The surface covered here belongs to a lipopolysaccharide-assembly protein from Bacteroidota. It takes in helical segments, part of a strand and neighboring loops, with aromatic side chains set among polar and charged ones. The binder is a nanobody of 113 residues.

Target sequence: MKPVSGFRWIIRTFFIIHFSLFINSCGVYSFTGTTLSPDLKSITISNFTMATAGGPANLALNFNEKLKEYYQRYTNLKVLPNNGDLSLEGSITNYDLLAVAPTASDQAGLNRLQVTVQVRFVNNKDESKNFEQSFSFYQDFPQNQTLTQNEGRLVPKILDQLVLDIFNKTAADW

Starting binder: DVQLQASGGGSVQAGGSLRLSCVASQNIPVFVPAGWYRQVPGSQRERVALIAGDRTEYAGSVEGRFTISRDNAKNSIYLQMNNLKPEDSAVYYCRAFFKGYYWGQGTQVTVSS

Predicted complex (target, then binder):
């Protein structure tokens, strides 16, 4: 009968060796692909306009500022007034307050604030990336509260997500 | 220079669960795109999950079983993997954008039948 201690030592040694091999097999990759193309150095962001009657007077201004700030802060692109390698333009087409009916699991109904923007994107270095598309996002709040009570909190969240959605479509390589 | 550290891999039987973590070496803003990819030897990396702000996206093969999340205070993203299958066995990589894309080191996931 083989000693039990000898068998345990063999198993421990085998496990330790395999564990060490797994540690050494992890490569750190500096992927050189799929940042913004090296050719892309600049972006032109035209001021988005209001194409809806609804919404705060400063909605388009706030959206434009958030959009420009995102590209300035989180990319190496230079924001130019015109003739950028990339071009963004569009309009805010909807600012809607909708009622959301209660479900069986929901004790109270919700109000839904939804914002939609229409975006035209041009990549002057690769026309296959061009698009025109709507982007929409919403935030819900309790029906026993007014839009005025919630607008200051919710609108920034909606605009931040719309900016991120546009960035993800235009500059991120997902 | 941003470094991503992926961890949480291991061996598990089919039907089991694992949670992957990815920690960034610098403060990465909440609203940067981040995600998980996986690679089987001899294949290209495939996107498994994406988180960008309040939106998440999943590959069809993992939808309903995997959940991506983030903890902004810890500069971390997570992948909760439930009901694991042998075909989920791969090296898993996290990826995040911050003035370019960065990859974590792989973490091995092995699912035995």
């Amino acid at each position: 009968m083989k000693p039990v201690s000898g068998f345990r030592w063999i198993i421990r040694t085998f496990f330790i060796i395999h564990f060490s091999l797994f540690i050494n097999s992890c490569g750190v990759y500096s992927f050189t692909g799929t940042t913004l193309s090296p050719d892309l150095k600049s972006i032109t962001i035209s001021n988005f306009t209001m194409a809806t009657a609804g919404g705060p007077a400063n909605l388009a201004l706030n959206f434009n500022e958030k959009l420009k700030e995102y590209y300035q802060r989180y990319t190496n692109l230079k924001v130019l007034p015109n003739n950028g390698d990339l071009s963004l333009e569009g309009s805010i087409t909807n600012y809607d307050l909708l009622a959301v009916a209660p479900t069986a699991s929901d004790q109270a109904g919700l109000n839904r604030l939804q914002v939609t923007v229409q975006v035209r994107f041009v990549n002057n270095k690769d026309e296959s990336k061009n698009f025109e598309q709507s982007f929409s996002f919403y935030q819900d709040f309790p029906q026993n509260q007014t839009l005025t009570q919630n607008e200051g909190r919710l609108v920034p969240k909606i605009l931040d997500q719309l900016v991120l959605d546009i960035f993800n479509k235009t500059a991120a390589d997902w | 220079d941003v470094q991503l550290q992926a961890s949480g891999g291991g061996s598990v039987q089919a039907g089991g669960s694992l949670r992957l973590s990815c920690v960034a070496s610098q403060n990465i803003p909440v609203f940067v795109p981040a995600g998980w990819y996986r690679q089987v030897p001899g294949s290209q990396r495939e996107r498994v999950a994406l988180i960008a702000g309040d939106r998440t996206e999943y590959a069809g093969s993992v939808e309903g079983r995997f959940t991506i999340s983030r903890d902004n205070a810890k500069n971390s993203i997570y992948l909760q993997m439930n009901n694991l299958k042998p075909e989920d066995s791969a090296v898993y990589y996290c990826r995040a954008f911050f003035k370019g894309y960065y990859w974590g080191q792989g973490t091995q996931v092995t699912v035995s039948s």

All structures and binding effects below are computed, and however believable they seem, none has been measured. Numbering runs sequentially along each chain, not by an antibody scheme. Each design is made from, and compared with, the best one so far, called the template.

What does P33I + D54E do to the starting binder?

The pair is computed to be favorable and becomes the template. In CDR1, proline lies against target F167 and W174, while isoleucine also reaches L164 and N168. In CDR2, glutamate keeps the backbone hydrogen bond to target Q161, meets F137 and bonds to Q139. Binder F31 loses its backbone bond to target Y70. Greater reach may help at either edited site, but neither edit can be credited alone.

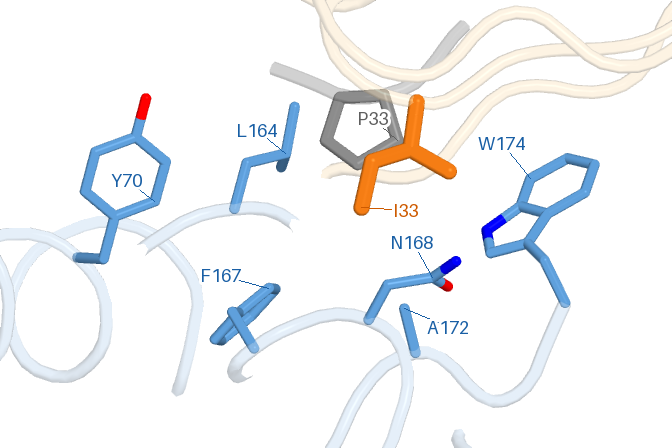
P33I is shown with target Y70, L164, F167, N168, A172 and W174, the old side chain in gray, the new in orange and the target in blue. Throughout, dashed lines are the polar contacts of just the one model drawn; the text goes by what most predictions agree on, which may be fewer bonds.

How does Y101D fare in CDR3?

It is computed to be favorable and is carried forward. Tyrosine makes hydrogen bonds to the target backbone and rests on G33, T34, T35, A172 and W174. Aspartate only grazes most of that patch, and the binder shifts position. Lost contacts do not explain a gain, though a smaller residue may let the binder settle differently.

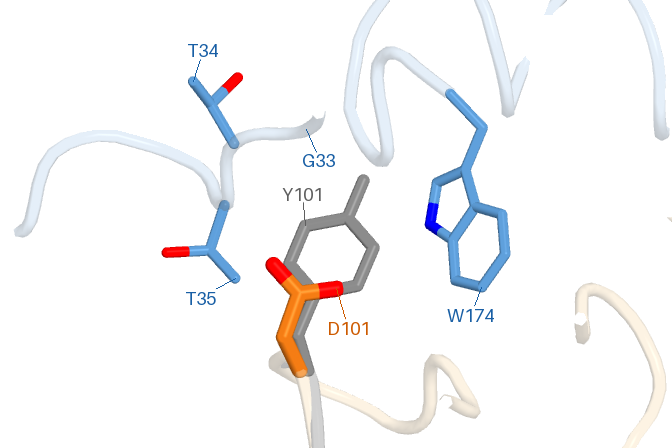
Y101D is shown with target G33, T34, T35 and W174, the old binder overlaid on the new pose.

What about F31L in CDR1?

This edit is computed to be unfavorable, so the template stays. Neither side chain has a lasting contact with the target here. The neighboring binder V32 loses touch with target L164, which suggests an indirect effect on the loop.

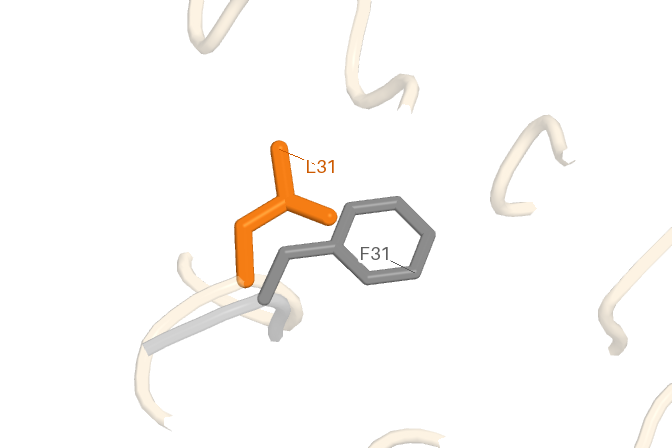
F31L is shown with the old binder overlaid on the new pose and no target residue near enough to draw.

Does lengthening the acid with D101E matter?

Yes, the longer acid is computed to be unfavorable, and aspartate stays. Aspartate skims target G33, T34, T35 and W174, whereas glutamate skims only the threonines. Binder P29 gains contact with target Y74. With the charge unchanged, length is a plausible cause, but such faint contacts settle little.

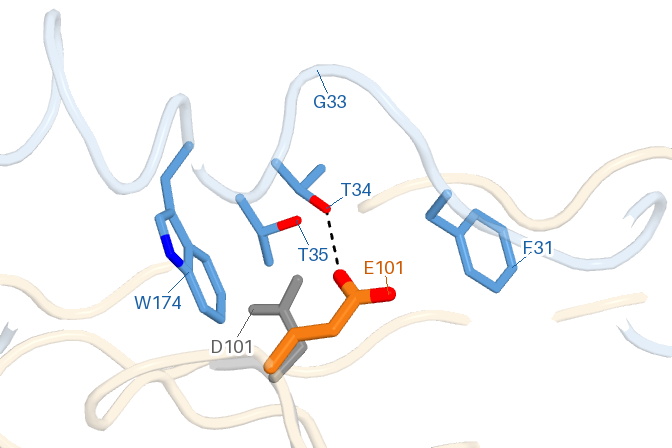
D101E is shown with target F31, G33, T34, T35 and W174.

What happens with F31L + A34V + K99R?

Together they are computed to be favorable, and all three enter the template. The binder repositions. Where its F31 had no stable partner, L31 makes a backbone hydrogen bond to target Y70 and sits against Y74, D160 and L164. Binder V34 gives up alanine's glancing contact with target W174. In CDR3, lysine simply leaned on target Y74, while arginine adds contact with R73 and bonds to the backbones of Y74 and T75. Since F31L alone was unfavorable, its effect appears to depend on its companions or on the pose.

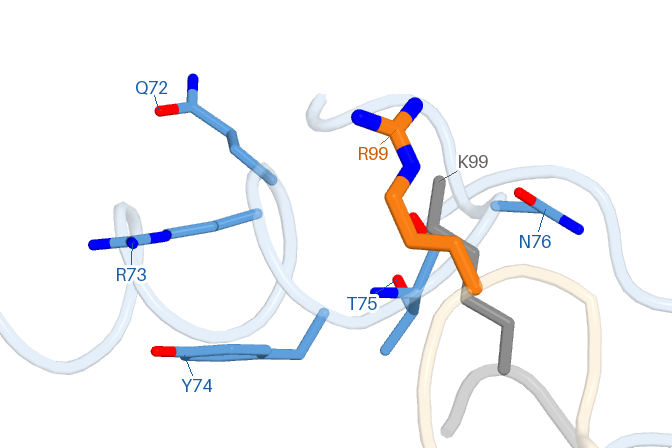
K99R is shown with target Q72, R73, Y74, T75 and N76.

How does CDR1 respond to L31Y + V32Y?

The design is computed to be strongly unfavorable and is dropped. In the template, binder L31 lies among target Y74, D160 and L164, and binder V32 also meets Y74. Two large rings may crowd this space, but the new complex is too uncertain to show it.

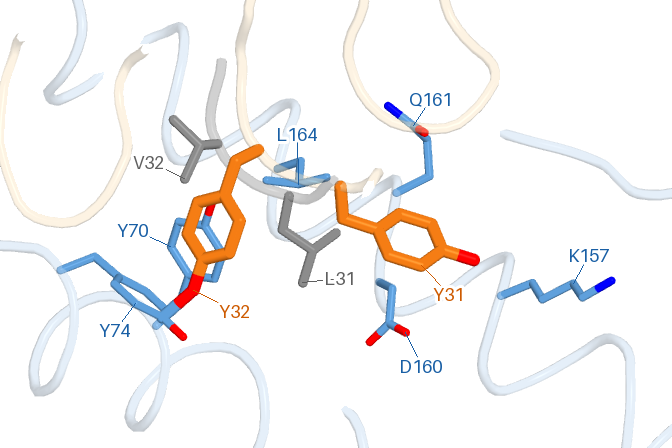
L31Y + V32Y is shown with target Y70, Y74, K157, D160, Q161 and L164.

What comes of I33L + E57I + R95G, one edit in each CDR?

This combination is computed to be very unfavorable, leaving the template unchanged. Beforehand, binder I33 contacts target F167 and N168, binder E57 bonds to N168, and binder R95 brushes target G33, T34, T35 and W174. Afterward the binder cannot be placed reliably. Isoleucine cannot supply glutamate's side-chain hydrogen bond, and glycine may loosen CDR3, but this design does not separate the causes.

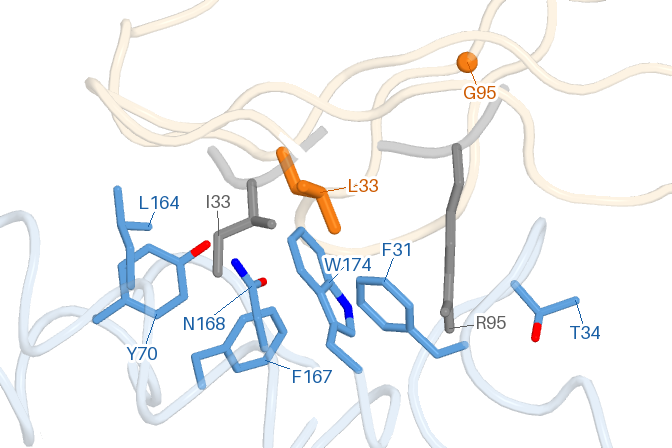
I33L and R95G are shown with target F31, T34, Y70, L164, F167, N168 and W174.

Does the hydroxyl added by F98Y make a difference?

The edit is computed to be about neutral and is not kept. Either ring in this CDR3 position rests on target Y74. Framework R47 gains a bond to the backbone of target A172 while binder E54 loses its bond to target Q139, changes that may offset each other.

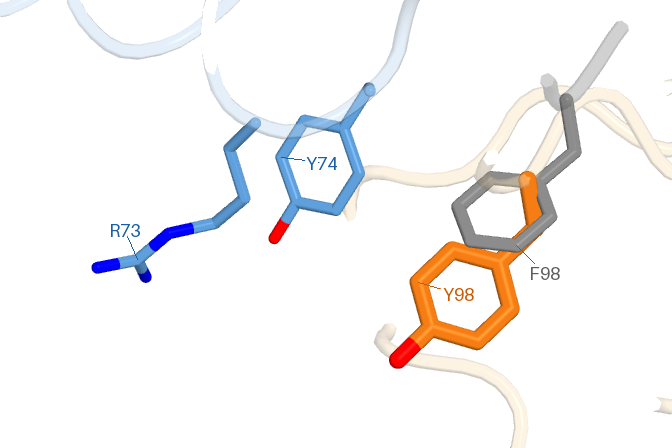
F98Y is shown with target R73 and Y74.

Where does I28L + G100R lead?

It leads to a new template, as the pair is computed to be favorable. Position 28 in CDR1 makes no persistent contact before or after. In CDR3, glycine just grazes target N76 and arginine finds no regular partner. The benefit may be indirect: binder L31 now lies against target Y70, binder I33 regains target W174, and binder R47 bonds to that tryptophan's backbone. Meanwhile binder E57 loses its bond to target N168, and binder R99 its packing with target R73.

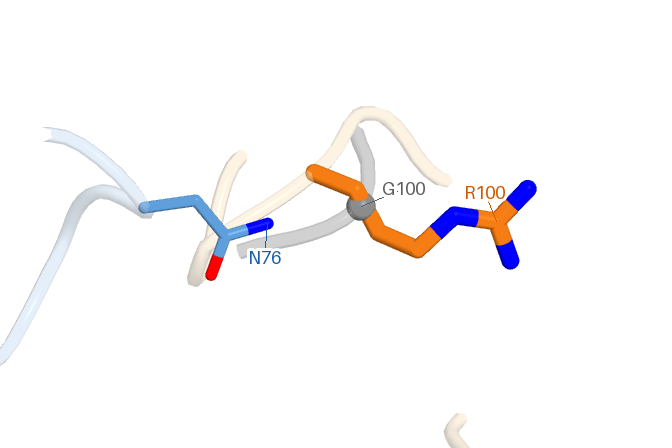
G100R is shown with target N76.

What is the effect of L31I + F98Y?

The effect is computed to be strongly unfavorable, and the template stands. Binder residue 31 keeps its links to target Y70 and Y74 but trades D160 for L164, while binder residue 98 stays on Y74. F98Y was neutral on the previous template, so suspicion falls on isoleucine, whose branch close to the backbone may suit the loop poorly. The small contact change does not account for so large a penalty.

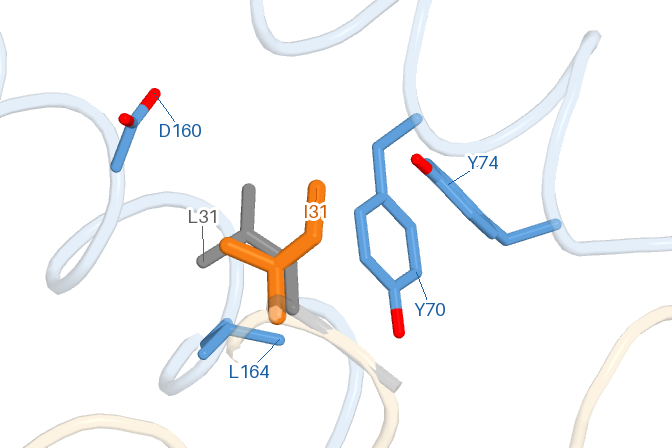
L31I is shown with target Y70, Y74, D160 and L164.

How does E54G + F97G + D101Y compare?

Computed to be highly unfavorable, it is set aside. In the template, binder E54 bonds to target Q139, and binder D101 to target T35. Binder F97 nestles among target T35, L36, T75, F167 and W174. The variant has no dependable placement. The glycines remove a polar link and a central hydrophobic ring, and tyrosine returns to a site where aspartate did better, so any of the three could contribute.

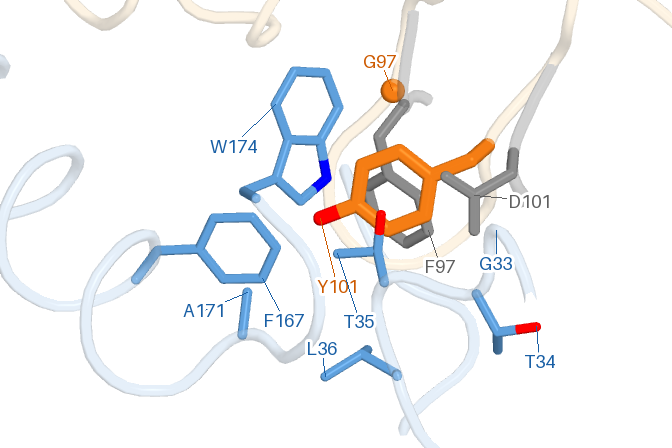
F97G and D101Y are shown with target G33, T34, T35, L36, F167, A171 and W174, the variant overlaid on the earlier pose.

What does R95G do by itself?

Alone, it is computed to be strongly unfavorable, so arginine stays. In this template, binder R95 bonds to target T35 and the backbone of D173 and lies against W174, bridging two loops. Glycine retains none of this. The binder moves, and despite some new contacts, its P29 leaves target Y74 and its I33 leaves target W174. The arginine seems to help hold the pose, and its removal may also have hurt the earlier design containing R95G.

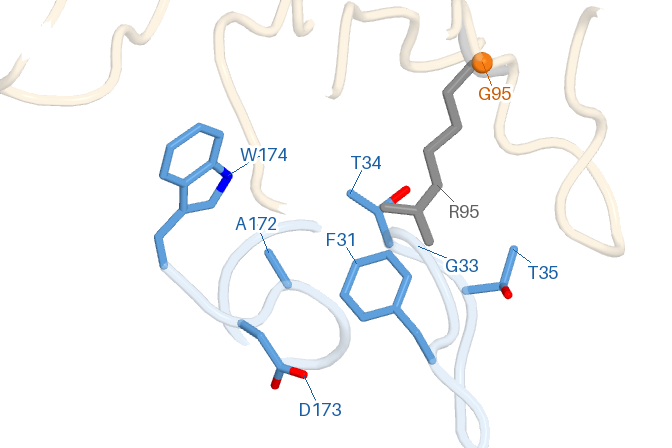
R95G is shown with target F31, G33, T34, T35, A172, D173 and W174.

What if I33P + R99K restores two starting residues?

The result is computed to be roughly neutral, and the template is retained. Proline keeps target W174 but gives up L164, F167 and N168. Lysine preserves arginine's bonds to the target backbone at Q72, R73 and Y74, though not T75. Either long, basic side chain apparently serves here, and isoleucine's extra contacts may matter less than they seem to, unless the two edits offset each other.

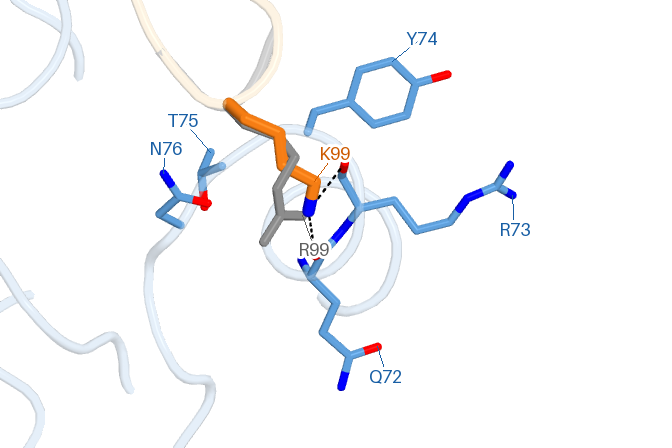
R99K is shown with target Q72, R73, Y74, T75 and N76.

How does F98Y behave on the present template?

Again it is computed to make little difference, and phenylalanine stays. Both rings contact target Y74, and the hydroxyl finds no partner. This strengthens the case that L31I, alone or through the pairing, drives the penalty of L31I + F98Y.

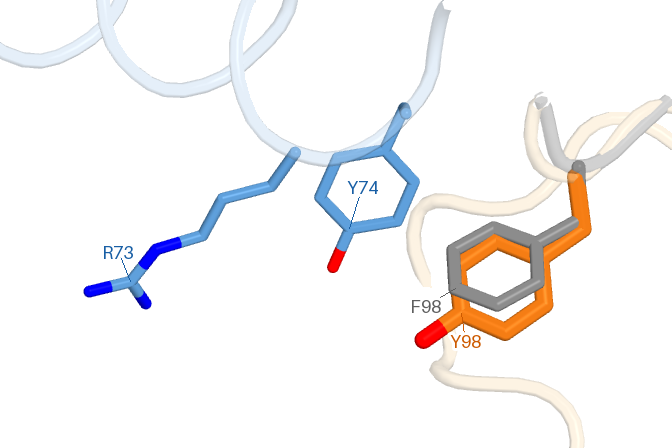
F98Y is shown beside target R73 and Y74.

What follows from G53N in CDR2?

This is computed to be essentially neutral and is not adopted. Glycine lightly touches target Q161 and L164, whereas asparagine bonds to Q161. Framework Q44 also picks up target Y29. A new hydrogen bond may only repay the cost of taking its polar groups out of water.

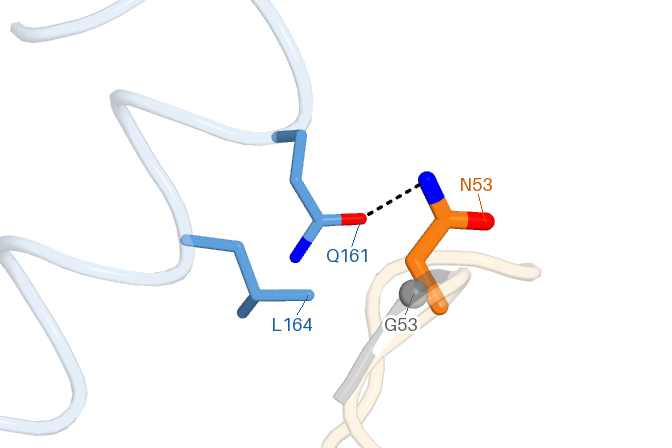
G53N is shown with target Q161 and L164.

How does V34A + E54Y + R99Y turn out?

The trio is computed to be very unfavorable and is discarded. Either residue at binder position 34 only brushes target W174. Binder Y54 keeps target F137 and Q161 and reaches K157, but lacks glutamate's bond to Q139. Binder Y99 still rests on target Y74 and T75, without arginine's hydrogen bonds from Q72 through N76. Binder P29 and L31 also lose Y74. Exchanging polar links for rings is a plausible cause, though no single edit is isolated.

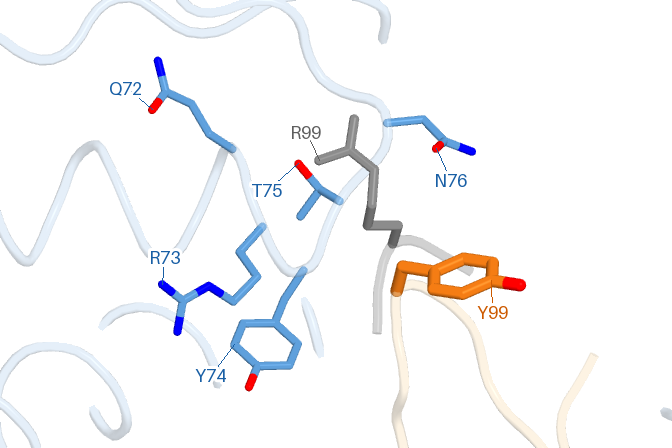
R99Y is shown with target Q72, R73, Y74, T75 and N76.

The best design overall carries I28L + F31L + P33I + A34V + D54E + K99R + G100R + Y101D. It is computed to be far more favorable than the start, with a confidently modelled interface.

Its sequence: DVQLQASGGGSVQAGGSLRLSCVASQNLPVLVIVGWYRQVPGSQRERVALIAGERTEYAGSVEGRFTISRDNAKNSIYLQMNNLKPEDSAVYYCRAFFRRDYWGQGTQVTVSS

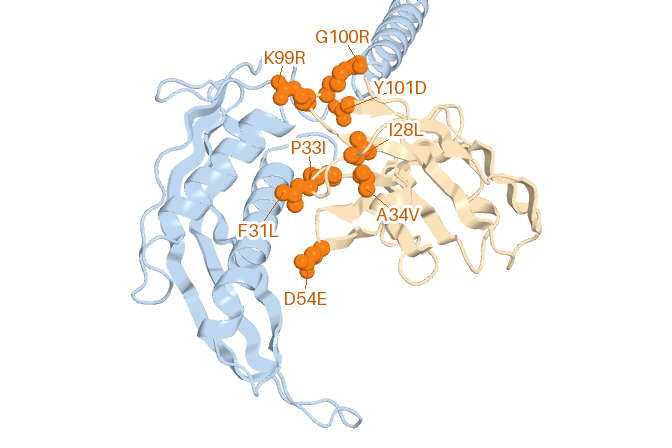
The whole final complex is shown with the target pale blue, the binder pale orange and side chains that differ from the start as orange spheres.

What, then, does this target want from a binder?

The predictions favor a CDR3 that combines packing with hydrogen bonds to the target's backbone. The clearest evidence supports arginine at binder 95, spanning target T35, D173 and W174, and a short acid at binder 101 beside target T35. Less directly, it supports phenylalanine at 97 against target F167 and W174, and arginine or lysine at 99 along target Q72 to N76. Position 98 accepts phenylalanine or tyrosine against target Y74.

In the final pose, the predictions favor leucine at binder 31 beside target Y70 and Y74, with a nonpolar isoleucine or proline at 33. In CDR2, glutamate at 54 reaches target Q139, and the unedited R55 forms a salt bridge with target D165. The changes to avoid are glycine at 95, glutamate or tyrosine at 101 and, judging from combined edits, isoleucine at 31, paired tyrosines at 31 and 32, glycines at 54 and 97, and tyrosines at 54 and 99.